# Reading a designed minibinder's interface, one mutation at a time

A tryptophan stands just past the end of a helix in this target, followed by a proline, a threonine and a glutamate. A binder here meets greasy helix side chains, exposed backbone and negative charge within a short stretch. The target is a DUF982 domain-containing protein from the Rhizobium/Agrobacterium group, and the binder is a 93-residue minibinder. All structures and outcomes below were computed, none was measured, and whether any of these designs truly binds is unknown.

Target sequence: MSISWNIPVELQFPSSGRVSVSGPQEALDYLLAIWPTEDGELYMKCKAACMEALEGVTPVEEARTIFQSAAAEVGIGLGPNQVRPS

Starting binder sequence: MSEEMRRFLEAAEENANRLQRKVDKAKSPKAKIRALQNLLMSLIAAARLVVLRFGGDLGGAAHISYDVDLYDEETLIALIKEVRRALEEAKKQ

Predicted structure:
Amino acid sequence: MSISWNIPVELQFPSSGRVSVSGPQEALDYLLAIWPTEDGELYMKCKAACMEALEGVTPVEEARTIFQSAAAEVGIGLGPNQVRPS
Amino acid sequence: MSEEMRRFLEAAEENANRLQRKVDKAKSPKAKIRALQNLLMSLIAAARLVVLRFGGDLGGAAHISYDVDLYDEETLIALIKEVRRALEEAKKQ
């Protein structure tokens, strides 16, 4: 059974579009592969939190909260039901 | 290859190029190994997302563990080359 969040996190990447992130593994993959910056404090904290959640050391929903904060830090976070203007 | 996949791979390549420059600028063996570890993790992540989002066939590259602290410099370099090759092959699908 894969580790997942109760509610996915929706993101809008500037160059690679809209994605729905379902859990800490997918979040870690996006943080490592295409995150807009690698110098943010929340970016670093979120990578650690996602790794720790996958190891069973940190609650998965805590990692979700930190991931939302990291996305907000770089301006790519969306709410689950947000509709962007054209 | 879809436009979405192309844009994703371009973003991943830009990130990998930035990390490669850190490898190239490393001033000590320890710094070089750390930079290689970061580069490898970025490439593995890109490979995993290609499979997840686009259904690409990257063979064993998408199964390499993020536990990169276990690899020596020669192994890191070899795995980086393997994952880069797999990502290039995915562009042809």

In the starting model, two binder helices covered the site. On helix 1, Phe8 and Ala11 packed against target Ile34, the side chain of Asn15 hydrogen-bonded to the backbone of target Leu32 and Ala33, and Arg18 and Lys22 formed salt bridges with target Glu38. On helix 2, Met41 and Ala45 packed on target Leu32, Arg48 paired with target Asp29, Leu49 packed on Asp29 and Tyr30, and Leu52 lay against Glu26. Tyr66, in a binder loop, packed on target Leu28 and Leu32 and hydrogen-bonded to Asp29.

Each variant below was made from the parent, meaning the best design up to that point.

**Variant 1.** p.Phe8His + p.Asn15Val ranked lower than the parent, which was kept. Phe8 had packed on target Ile34; His8 moved to Ser16 and Tyr30, with a hydrogen bond to Tyr30. Val15 touched Ala33 and Ile34 but lost Asn15's hydrogen bonds to the target backbone. A likely reason is that valine's side chain cannot hydrogen-bond, though the two mutations were not separated.

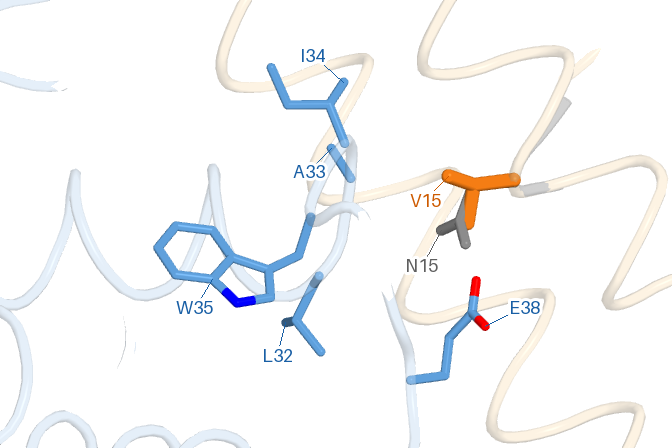
The p.Asn15Val mutation, with the old side chain in gray, the new one in orange and target residues Leu32, Ala33, Ile34, Trp35 and Glu38 in blue. Here and below, any dashes link polar atoms that lie close in one sampled model; the discussion ignores those that don't recur across predictions.

**Variant 2.** With p.Asn15Trp + p.Arg48Tyr, predicted affinity fell far below that of the parent, which stayed in place. Trp15 spread over target Ile34, Trp35, Pro36, Thr37 and Glu38, but the backbone hydrogen bonds of Asn15 were gone. Tyr48 still packed on Asp29, without the salt bridge Arg48 had made. Losing a positive charge beside an aspartate may have contributed; the pair leaves the shares unknown.

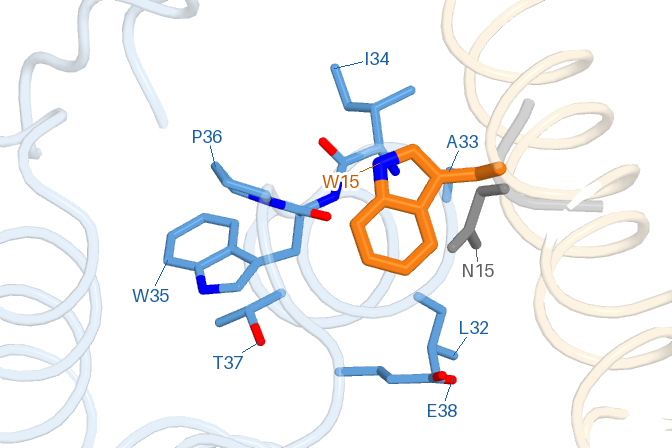
The p.Asn15Trp mutation beside target residues Leu32 to Glu38.

**Variant 3.** p.Asn15Arg ranked higher than the parent and replaced it. Where Asn15 had reached the backbone of target Leu32 and Ala33, the side chain of Arg15 hydrogen-bonded to the backbone of Leu31, Leu32, Trp35 and Thr37, and also to Tyr43. It packed from Leu32 to Trp35 and formed a salt bridge with Glu38. The longer, charged side chain probably suits a site that offers both backbone and an acid.

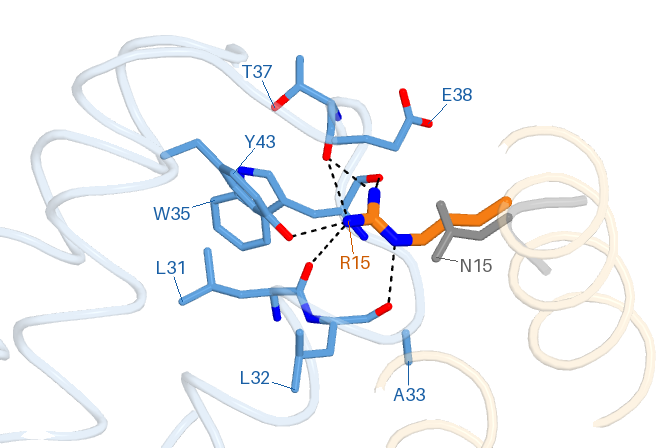
The p.Asn15Arg mutation with target residues Leu31, Leu32, Ala33, Trp35, Thr37, Glu38 and Tyr43.

**Variant 4.** p.Ala46Tyr + p.Leu52Asn scored far below the new parent, so Arg15 was carried on without them. Residue 46, on helix 2, only grazed target Ala33 before and after. Leu52 had packed on Glu26, whereas Asn52 made just slight contact with Asp29. Arg15 also lost its salt bridge with Glu38. The smaller, polar Asn52 may pack less well, but the contacts do not fully explain so large a drop.

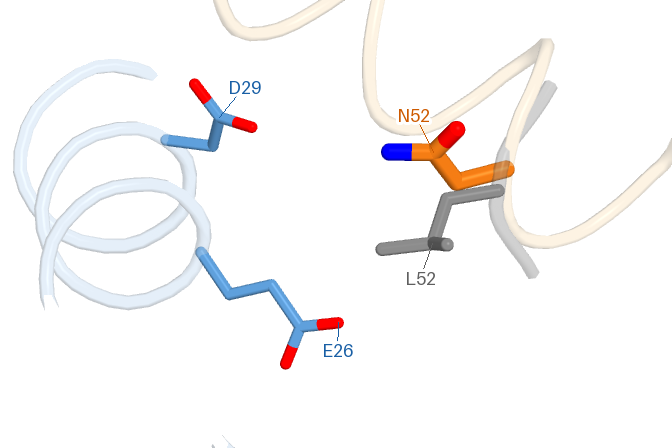
The p.Leu52Asn mutation near target residues Glu26 and Asp29.

**Variant 5.** p.Arg15Met + p.Tyr66Glu ranked lower, and the parent was retained. Met15 packed on target Ala33, Trp35 and Glu38 but made none of Arg15's hydrogen bonds, nor its salt bridge. In the loop, Tyr66 had packed on Leu28 and Leu32 and hydrogen-bonded to Asp29; Glu66 instead placed a negative charge near that aspartate. Repulsion between like charges is a plausible factor, alongside the loss of Arg15.

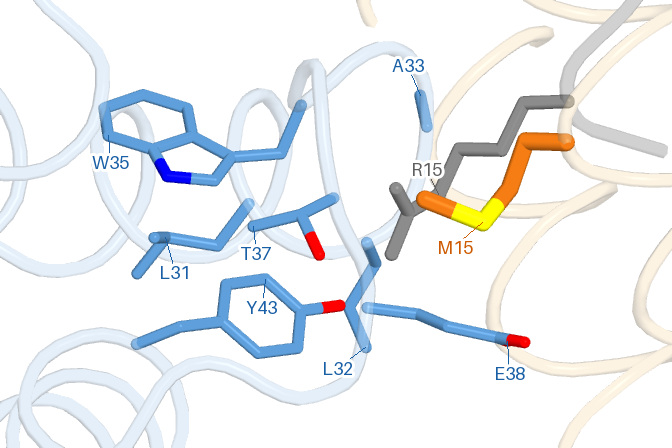
The p.Arg15Met mutation with target residues Leu31, Leu32, Ala33, Trp35, Thr37, Glu38 and Tyr43.

**Variant 6.** Predicted affinity fell with p.Arg15Phe + p.Met41Val, and the parent was unchanged. Phe15 packed on the same target residues as Arg15 had, from Leu32 to Trp35 and on Glu38, yet all the polar contacts vanished. Val41, on helix 2, only brushed Leu32, where Met41 had packed. Phenylalanine has no polar group with which to replace arginine's bonds, which may account for part of the fall.

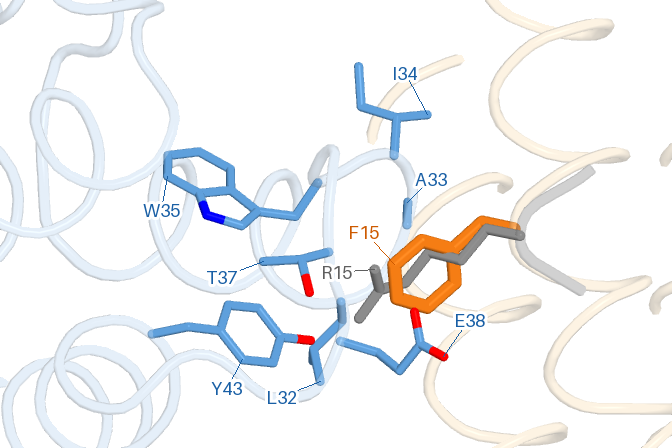
The p.Arg15Phe mutation with target residues Leu32 to Trp35, Thr37, Glu38 and Tyr43.

**Variant 7.** p.Ala46Ser ranked level with the parent, which was not replaced. Both alanine and serine made only slight contact with target Ala33, and they are similar in size. Arg15 lost its salt bridge with Glu38 and its packing on Ile34 in this model, just as in the Tyr46 and Asn52 pair. Since the ranking held here, those losses alone probably do not explain that pair's large drop.

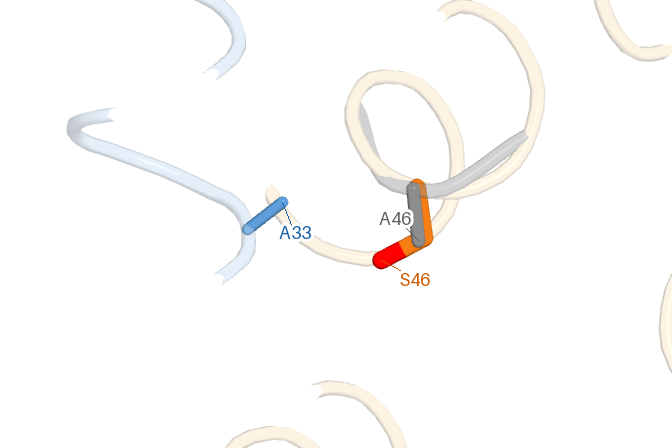
The p.Ala46Ser mutation near target residue Ala33.

**Variant 8.** No real change in predicted affinity came from p.Arg84Lys, and the parent stood. Residue 84 is on helix 3, with no steady contact to the target in either form. The mutation also kept the positive charge, so a flat result is what one would expect.

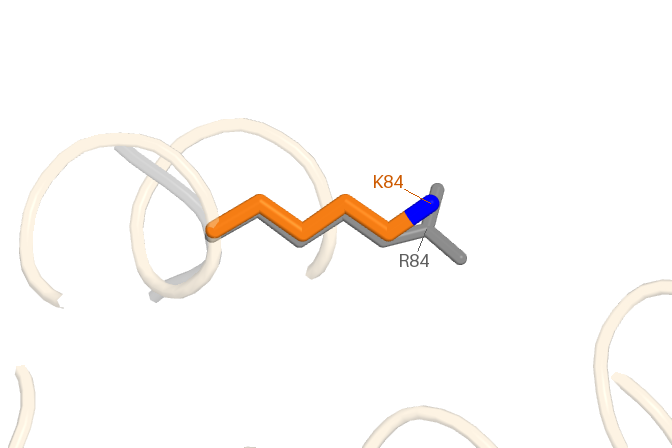
The p.Arg84Lys mutation, with no target residue close enough to be drawn.

**Variant 9.** p.Ser42Gln + p.Ala45Val scored about the same as the parent, which was kept. The binder settled in a different pose, so contacts cannot be compared one for one. Gln42 still hydrogen-bonded to the backbone of target Leu32, and added packing there and a hydrogen bond to target Lys47. Val45 packed on target Leu28, Leu32, Lys47 and Met51, rather than on Asp29, Leu32 and Ala33 as Ala45 had. The shifted pose leaves the role of each mutation open.

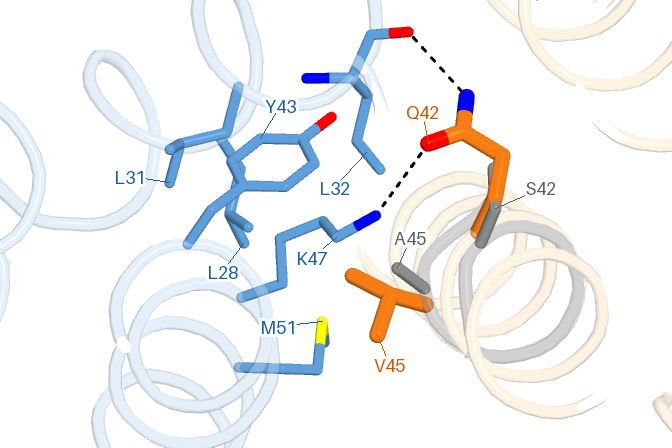
The p.Ser42Gln and p.Ala45Val mutations, with the old binder laid onto the new pose and target residues Leu28, Leu31, Leu32, Tyr43, Lys47 and Met51.

**Variant 10.** p.Phe8Leu + p.Arg15Leu ranked far lower, leaving the parent as it was. Leu8 still packed on target Ile34, as Phe8 had. Leu15 kept only Ala33 from Arg15's broad set of partners, and Lys22 lost a salt bridge with Asp39. The greasy, uncharged leucine at 15 cannot make arginine's polar contacts, a likely contributor, though Leu8 may also have mattered.

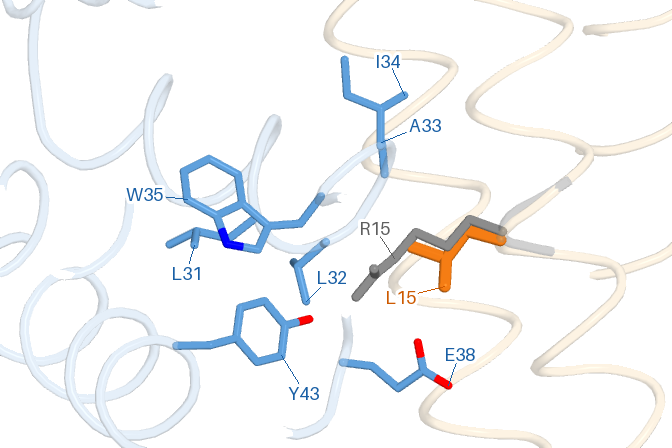
The p.Arg15Leu mutation with target residues Leu31 to Trp35, Glu38 and Tyr43.

**Variant 11.** A large fall in predicted affinity followed p.Arg48Ser + p.Leu49Tyr, and the parent was kept. Tyr49 held on to target Asp29 and Tyr30 and gained a hydrogen bond to Tyr30. Ser48 hardly met Asp29, giving up Arg48's salt bridge and its packing on Gln25. Leu52 also came away from Glu26. Serine is short and uncharged, so the lost pairing with Asp29 is a reasonable suspect, but not an isolated one.

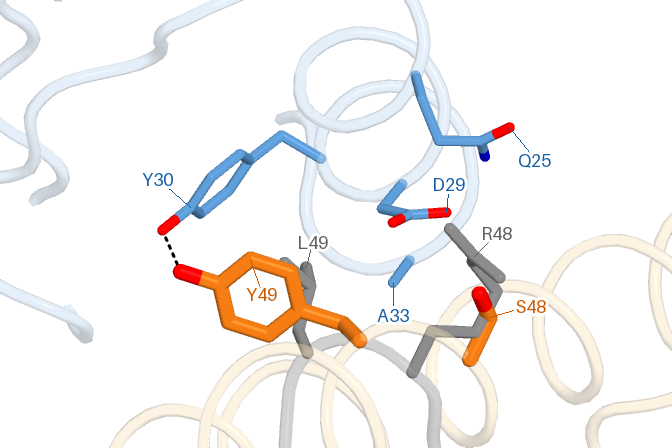
The p.Arg48Ser and p.Leu49Tyr mutations with target residues Gln25, Asp29, Tyr30 and Ala33.

**Variant 12.** p.Ala11Ser + p.Arg18Met ranked on a par with the parent, which remained. Ser11 kept the packing on target Ile34 and added a hydrogen bond to Ser16. Met18 still packed on Glu38 but lost Arg18's salt bridge, and Arg15 lost its own. Lys22 still offered a positive charge near Glu38, which may have softened the loss.

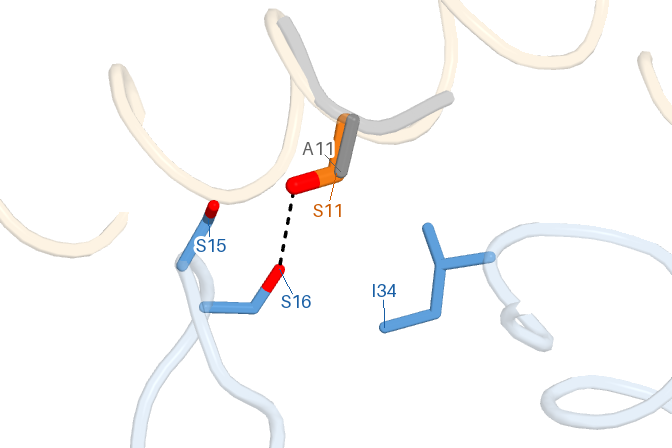
The p.Ala11Ser mutation with target residues Ser15, Ser16 and Ile34.

**Variant 13.** p.Ala45Gly + p.Glu82Leu scored above the parent and took its place. On helix 2, Ala45 had packed on target Asp29, Leu32 and Ala33; Gly45 only skimmed Asp29 and Ala33. Residue 82, on helix 3, had no steady target contact before or after. The contacts do not explain the gain, and neither mutation can be given the credit.

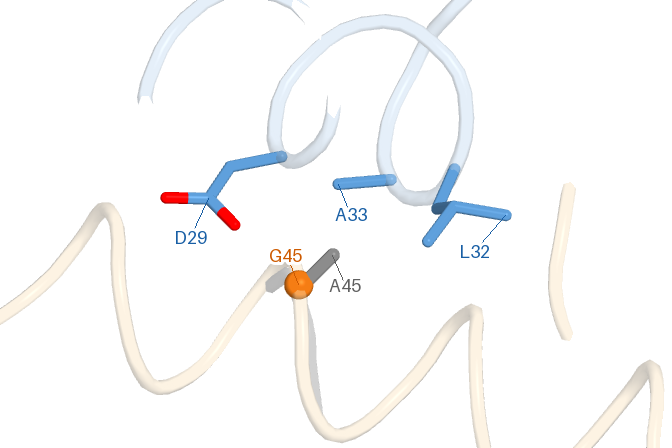
The p.Ala45Gly mutation with target residues Asp29, Leu32 and Ala33.

**Variant 14.** Made from the parent now carrying Arg15, Gly45 and Leu82, p.Lys22Arg left predicted affinity essentially unchanged and was not adopted. Lys22 had a salt bridge with target Glu38; Arg22 kept it and added one with Asp39. The positive charge was already present, which may be why the extra pairing changed little.

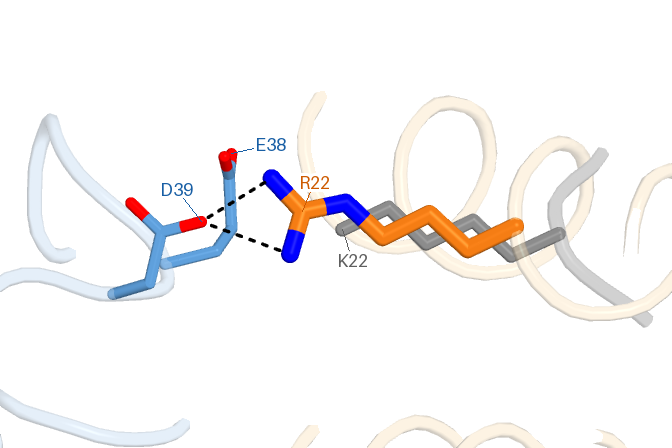
The p.Lys22Arg mutation with target residues Glu38 and Asp39.

**Variant 15.** p.Ala12Ser ranked about equal to the parent, which was retained. On helix 1, both side chains touched target Ala33 and Ile34 only lightly. Exchanging one small residue for another at the edge of contact plausibly makes little difference.

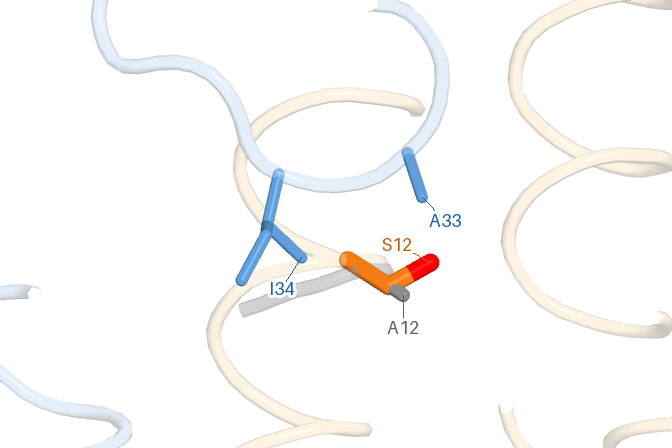
The p.Ala12Ser mutation near target residues Ala33 and Ile34.

**Variant 16.** p.Arg15Ala + p.Gly45Ala ranked far below the parent, which was kept. Ala15 barely met target Ala33 and Glu38, and every hydrogen bond made by Arg15 disappeared. Ala45 regained packing on Asp29, Leu32 and Ala33. Alanine is too short and nonpolar to replace arginine, the likelier source of the fall, although restoring Ala45 may have added to it.

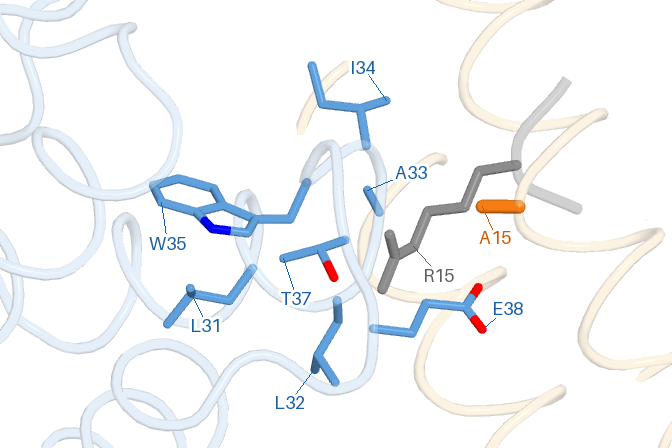
The p.Arg15Ala mutation with target residues Leu31 to Trp35, Thr37 and Glu38.

**Variant 17.** With p.Leu49Phe + p.Arg53Ile, predicted affinity dropped far below the parent's, and the parent stood. Leu49 had packed on target Asp29 and Tyr30, and Arg53 had hydrogen-bonded to Tyr30. The model of the variant was too uncertain for its new contacts to be read. Isoleucine cannot make arginine's hydrogen bond, but the effects of the two mutations cannot be divided.

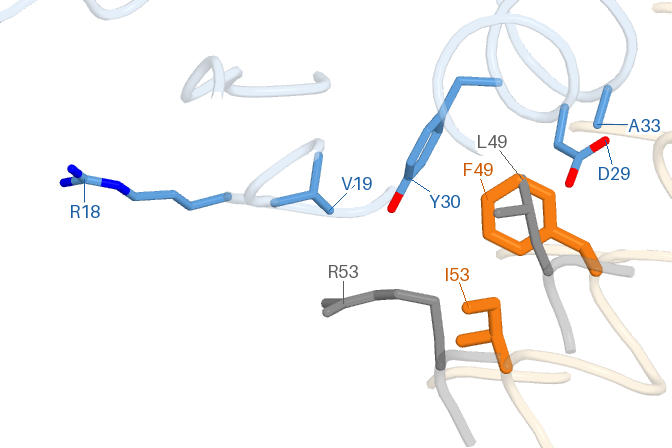
The p.Leu49Phe and p.Arg53Ile mutations with target residues Arg18, Val19, Asp29, Tyr30 and Ala33.

The best design overall was therefore the parent from variant 13, carrying p.Asn15Arg + p.Ala45Gly + p.Glu82Leu. It ranked far higher than the starting binder, with a confidently predicted interface.

Final binder sequence: MSEEMRRFLEAAEERANRLQRKVDKAKSPKAKIRALQNLLMSLIGAARLVVLRFGGDLGGAAHISYDVDLYDEETLIALIKLVRRALEEAKKQ

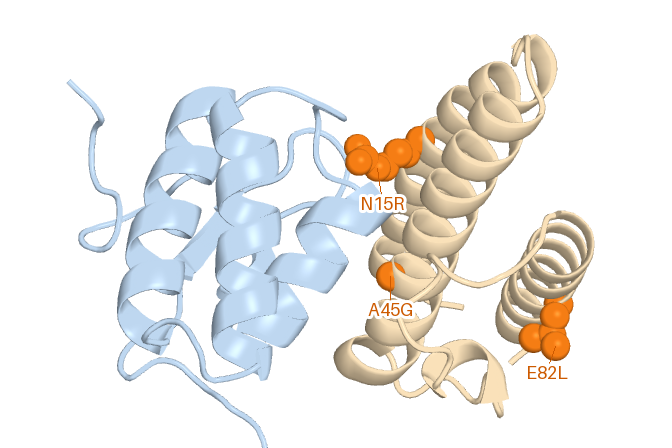
The whole final complex, with the target in pale blue, the binder in pale orange and the side chains that differ from the start as orange spheres.

## What this target wants from a binder

The predictions favor a long, positively charged side chain at binder position 15, where arginine reaches the target's backbone from Leu31 to Thr37, and Tyr43. Its gain over asparagine was seen alone. Valine, tryptophan, methionine, phenylalanine, leucine and alanine all ranked lower, but each came with a second mutation. Packing without hydrogen bonds did not suffice in any of them. The salt bridge with Glu38 came and went without a clear effect.

At position 48, arginine beside target Asp29 is favored over tyrosine or serine, again from paired mutations. More tentatively, the models support keeping Leu49, Leu52 and Arg53 on helix 2, and Tyr66 in the loop; a negative charge near Asp29 is best avoided. Phe8 suits the greasy contact with Ile34, though its replacements were never tested alone.

Near Glu38, positive charge fits, but there is slack: arginine served as well as lysine at 22, and methionine at 18 was tolerated alongside Ser11. Positions 12 and 46 accepted serine, and position 84 accepted lysine. Glycine at 45 and leucine at 82 are worth keeping together, since the predictions do not show which one helps.